Minibinder trials against an intestinal-like fatty acid-binding protein

The target is fatty acid-binding protein, intestinal-like, from Arvicolinae.

Target sequence: MAFDGSWKVNRNENYETFMEKMGINVVKRKLAMHDNLKLTIRQEGNKFIIKESCRFRNIDVVFELGVNFDYTLADGTELKGTWSLEGNKLTAKFTRVDNGKELIDICEVSGDELIQTYIYEGVEAKRFFKRE

Starting binder sequence: SKKSKKEAEKLIKKFNKLAKKLEKLLANPKTSVEKFIKSLMKIMDVVEEFQENVGKDFAKELKQLQKKLMKLVKKAEKRADEEEAANQ

All structures and binding outcomes here are computer predictions, not measurements.

1. How is predicted binding affected by A76→F + E77→M? Very negatively, so the starting binder remains the working design. Its A76 rests against target V27, while E77 hydrogen-bonds to the target's N25 backbone and forms a salt bridge with K28. The variant has no reliable pose. Crowding by phenylalanine or loss of the charge could be responsible.

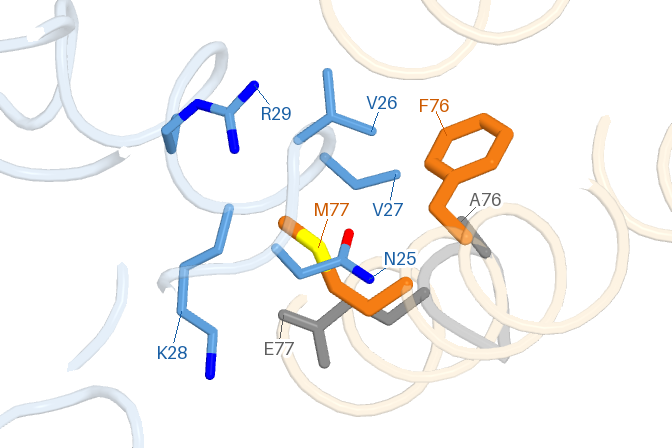
A76→F + E77→M laid onto the earlier pose near target N25, V27 and K28, with old side chains gray, new ones orange and target residues blue. These views use one predicted model apiece and draw its polar contacts as dashes; some don't hold up in repeat predictions, and the text doesn't count them.

2. Would S4→A + E48→Q tighten or loosen the modelled grip? Neither, likely, and they are not kept. Binder position 4 has no steady target contact either way. In helix 2, Q48 trades glutamate's salt bridge with target R55 for a hydrogen bond and still bonds to N36, apparently an even exchange.

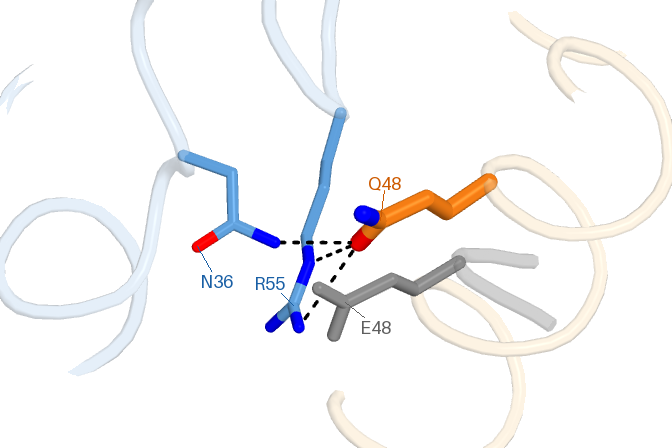
E48→Q beside target N36 and R55.

3. Is the D45→P + D81→K variant predicted to bind more weakly or more strongly than the working design? Much more weakly. Binder position 45 loses its faint contact with target R55, and K81 only grazes target N25, where aspartate made a hydrogen bond. Proline may also distort helix 2, but the effects cannot be separated.

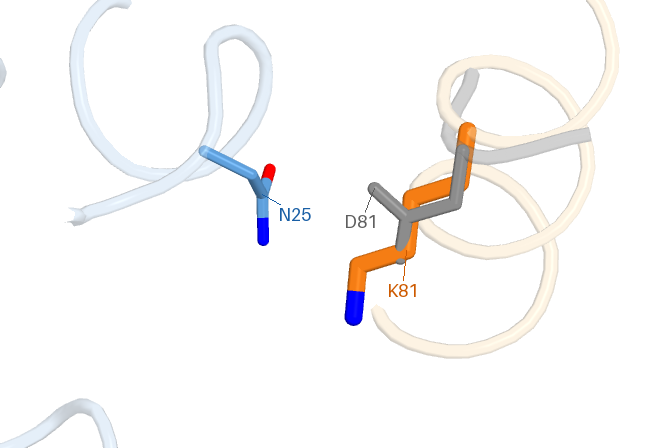
D81→K beside target N25.

4. Does L40→A + E48→Q compromise predicted binding? No, it is a large improvement and becomes the working design. A40 still touches target L31, and Q48 hydrogen-bonds to target N36 and R55. Binder Q66 gains contact with target R57, while E77 loses its salt bridge to K28. Since E48→Q made little difference in trial 2, the smaller residue at 40 may let the helix settle better, alone or together with Q48.

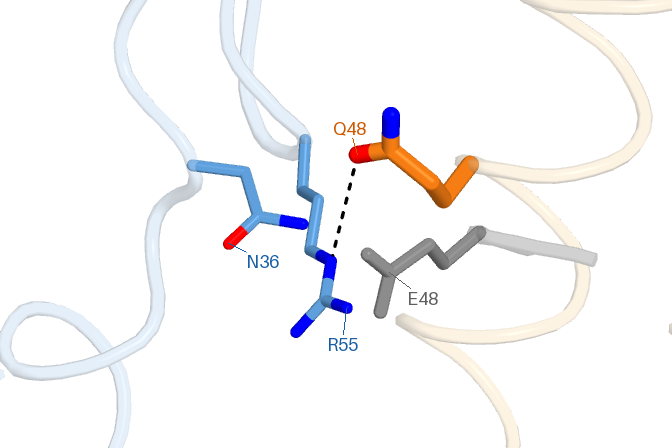
E48→Q with target N36 and R55.

5. What do Q51→R + Q66→E do to predicted binding? Very little, and they are dropped. Binder Q51 hydrogen-bonds to target S53 and N58, whereas arginine bonds to the F56 backbone and lies along R57 and N58. E66 gives up glutamine's hold on the target's C54 to N58 stretch, and binder Q48 shifts from N36 to S53 and C54. Gains and losses may cancel.

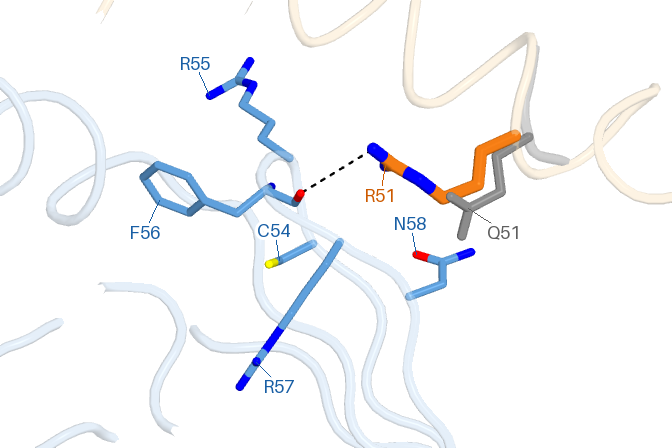
Q51→R near target F56, R57 and N58, with the old binder laid onto the new pose.

6. Would D81→E tighten or loosen the predicted hold? Probably neither, so D81 stays. Both acids hydrogen-bond from helix 3 to target N25, suggesting that this loop contact tolerates a little extra length.

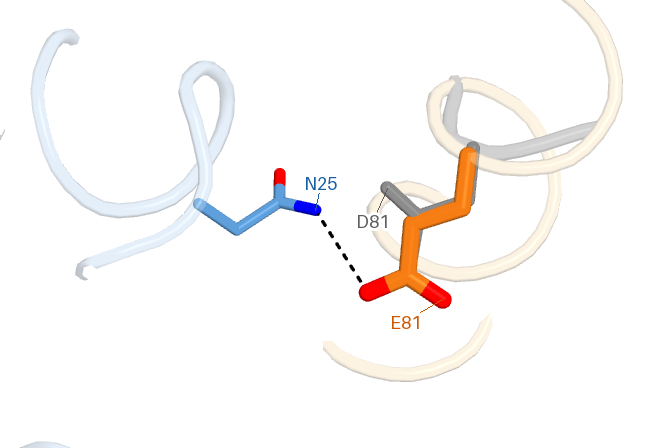
D81→E beside target N25.

7. Should the D45→S variant bind more weakly or more strongly? The prediction is roughly equal, and D45 stays. In the working design it forms a salt bridge with target R55, while serine makes no lasting contact. That charge pair seems dispensable, perhaps because binder Q48 also engages R55.

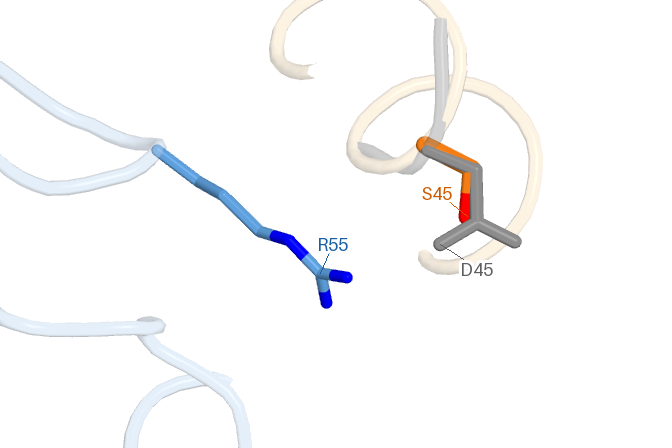
D45→S beside target R55.

8. Does M44→E + E77→Q compromise modelled binding? Yes, severely. Binder M44 nestles among target L31, R55 and F56, and E77 lies against N25 and V27. No dependable pose emerges for the variant. Burying a charge between leucine and phenylalanine is a plausible cause, although neither mutation is tested alone.

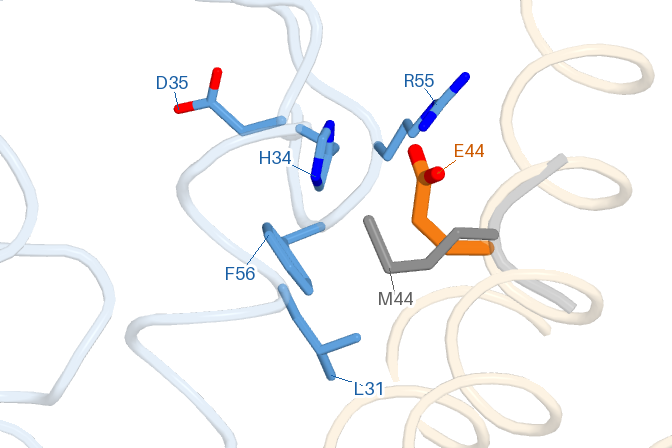
M44→E laid onto the earlier pose near target L31, H34, R55 and F56.

9. How does predicted binding respond to A40→R + Q48→N? Very badly. Binder A40 sits against target L31 and Q48 bonds to N36 and R55, but the variant cannot be placed with confidence. Arginine may be too large and charged for that spot, and asparagine may be too short to reach glutamine's partners.

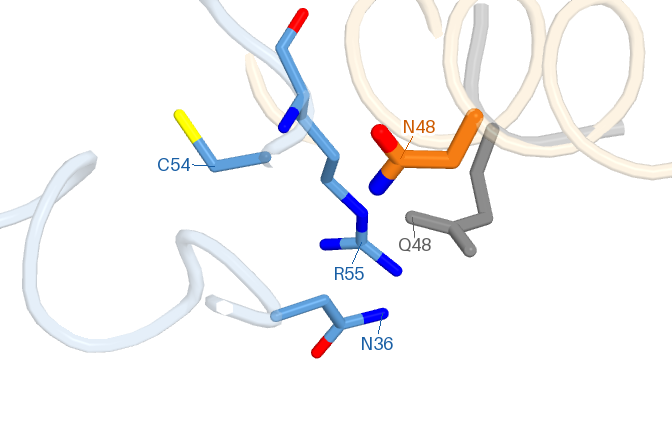
Q48→N laid onto the earlier pose near target N36, C54 and R55.

10. Would A40→G + V73→A tighten or loosen the computed grip? Loosen it greatly. Binder A40 and V73 meet target L31 from helices 2 and 3. Glycine loses that contact, and A73 merely brushes V27 and L31. Trimming both probably leaves the leucine poorly covered, and glycine may also destabilize its helix.

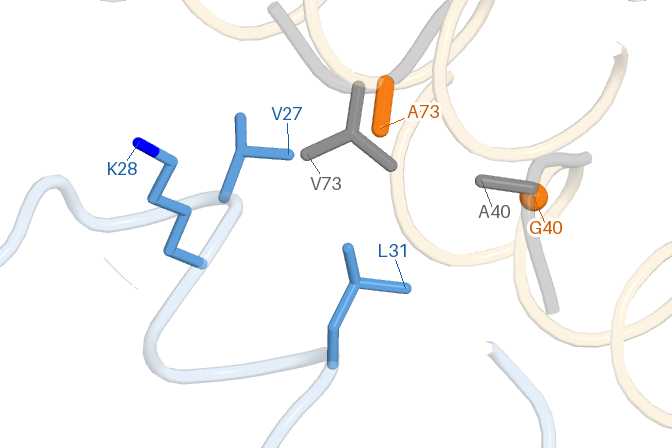
A40→G + V73→A around target V27, K28 and L31.

11. Is the Q48→H + M70→F variant expected to bind more weakly or more strongly? Far more weakly. H48 loses glutamine's hydrogen bonds to target N36 and R55. F70 leaves target F56, where methionine rested, and only skims A74. Binder L69 also loses F56, and Q66 its hydrogen bonds, suggesting that one or both rigid rings disturb the fit around this loop.

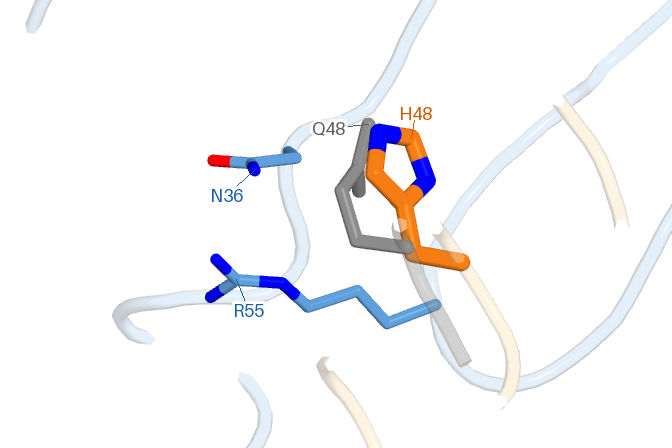
Q48→H beside target N36 and R55.

12. Does Q48→E + L69→V compromise predicted binding? Yes, by a wide margin. E48 regains its salt bridge with target R55, but the shorter V69 no longer reaches target F56, and binder Q66 loses C54 and R57. Glutamate and glutamine fared alike in trial 2, which casts suspicion on V69, though position 48 may matter more once A40 is present.

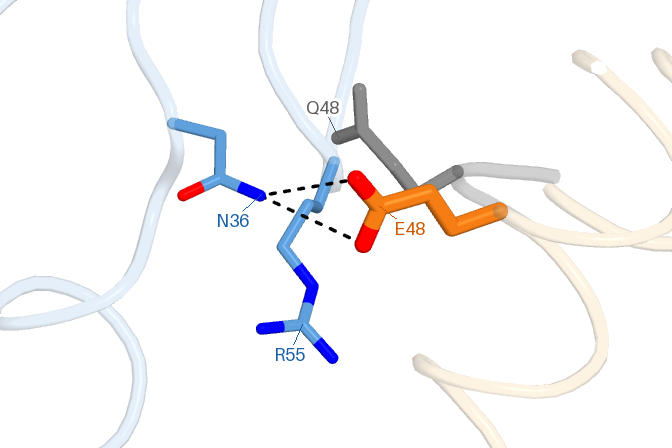
Q48→E beside target N36 and R55.

13. How is modelled binding affected by Q66→Y? Negatively. In helix 3, tyrosine keeps glutamine's contacts with target F56 and R57 and its hydrogen bond to N58, but loses the bond to the C54 backbone. E66 also lost that bond without a net cost in trial 5, alongside R51, so the ring's bulk may contribute.

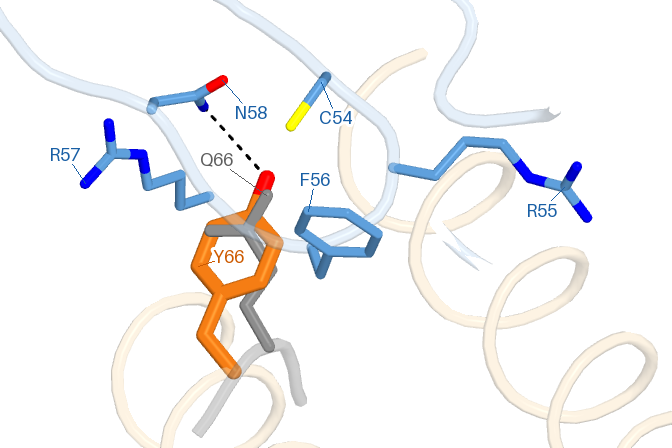
Q66→Y beside target C54, F56, R57 and N58.

14. Would Q51→M tighten or loosen the predicted grip? Tighten it, and this variant becomes the working design. Methionine gives up glutamine's hydrogen bonds to target S53 and N58 and only lightly touches C54, R55 and N58, while binder V47 gains contact with R55. These contacts do not readily explain the gain, though methionine's preference for helices may help.

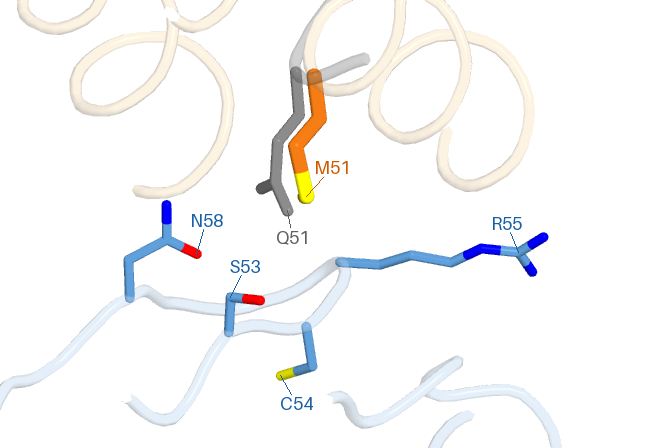
Q51→M near target S53, C54, R55 and N58.

15. Would the S4→A + F36→L variant bind more weakly or more strongly in the model? About equally, so neither mutation is kept. Binder position 4 remains out of steady contact, and L36 loses phenylalanine's slight touch on target V27. Both positions appear peripheral.

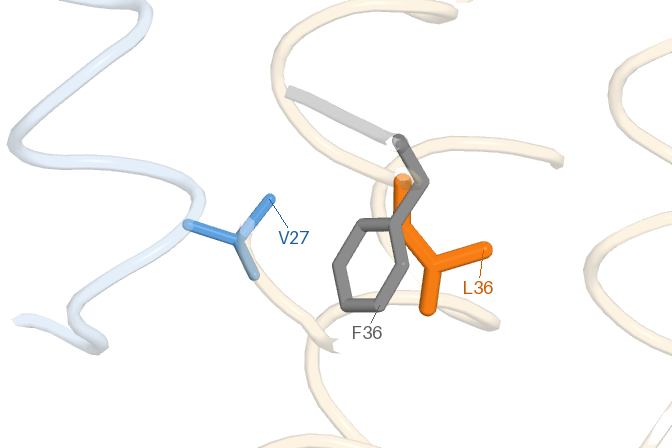
F36→L near target V27.

16. Does M41→K compromise predicted binding? No, it matches the working design, which keeps M41. Methionine meets target L31 and H34, and lysine retains only L31. Its long carbon stem may stand in for methionine while its charged tip stays in water.

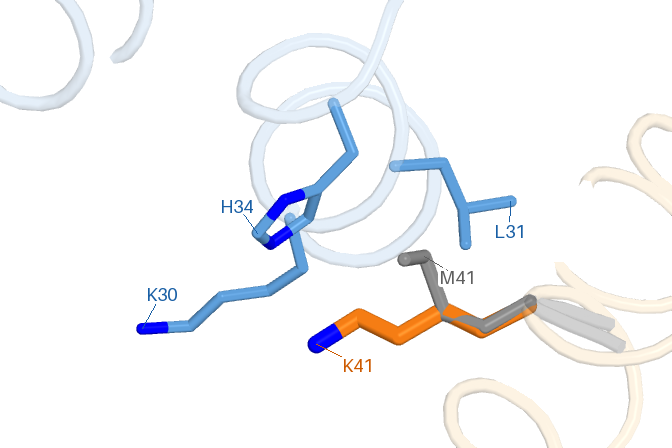
M41→K near target K30, L31 and H34.

17. What does E77→D do to predicted binding? Not much, and E77 stays. Aspartate keeps the contacts with target N25 and V27 and adds hydrogen bonds to the backbone of V26, V27 and K28. Elsewhere, binder V47 loses R55 and Q48 eases off N36, so a closer fit on one side may be offset on the other.

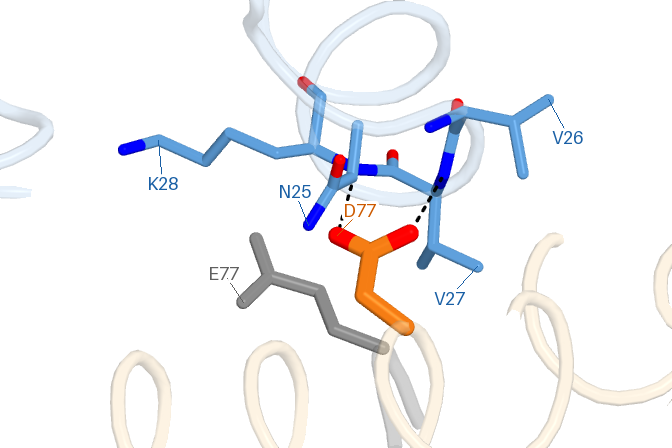
E77→D beside target N25, V26, V27 and K28.

18. Would F36→L alone tighten or loosen the modelled hold? Neither, likely, and it is not kept. The binder again loses its faint contact with target V27. Binder M70 gains target K28 while M44 loses H34, small shifts that fit a position at the rim of the interface.

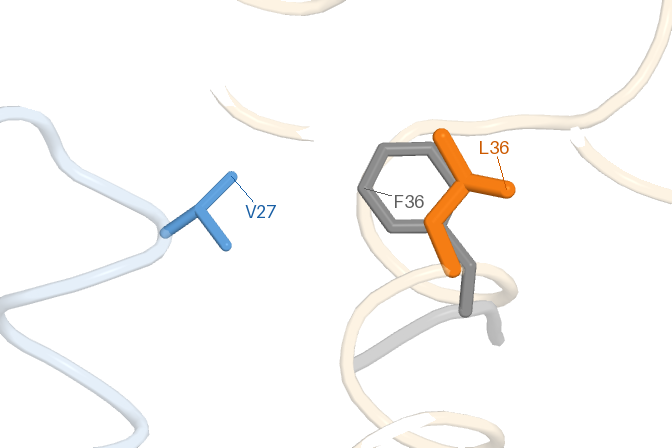
F36→L with target V27.

The best design overall comes from trial 14. It carries L40→A + E48→Q + Q51→M and is predicted to bind far better than the starting binder, with a confidently modelled interface.

Final binder sequence: SKKSKKEAEKLIKKFNKLAKKLEKLLANPKTSVEKFIKSAMKIMDVVQEFMENVGKDFAKELKQLQKKLMKLVKKAEKRADEEEAANQ

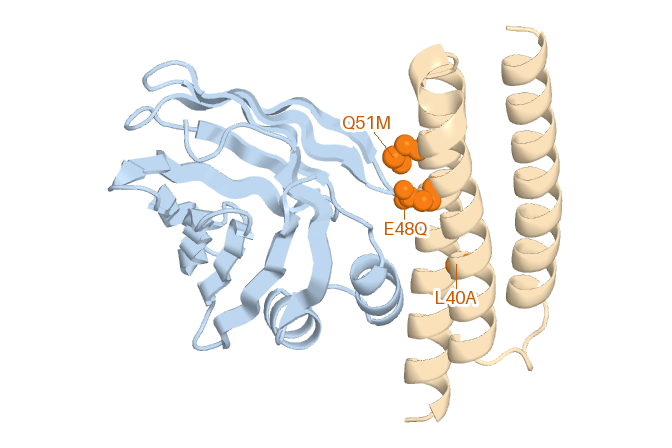
The final complex, with the target pale blue, the binder pale orange and the side chains that differ from the start as orange spheres.

What does this target want from a binder? The predictions favor a close nonpolar fit from helices 2 and 3 around target V27, L31 and F56. Binder I37 and A76 cover V27; A40, M41, M44 and V73 surround L31; and M44, L69 and M70 meet F56. Position 40 does best with alanine, small but still in contact, though that evidence comes from paired mutations.

Around this core, the predictions favor glutamine at binder 48 for target N36 and R55, glutamine over tyrosine at 66 for the C54 to N58 stretch, and methionine over glutamine at 51. Either acid serves at 77 and 81, near target N25. The salt bridge from binder D45 appears optional, and positions 4, 36 and 41 tolerate the changes tried.

The predictions argue against charges at binder 40 or 44, aromatic rings at 70 or 76, proline within helix 2, and trimming the side chains that reach target L31 and F56 until contact is lost. Each of these warnings rests on mutations made in pairs, so the individual culprits remain uncertain.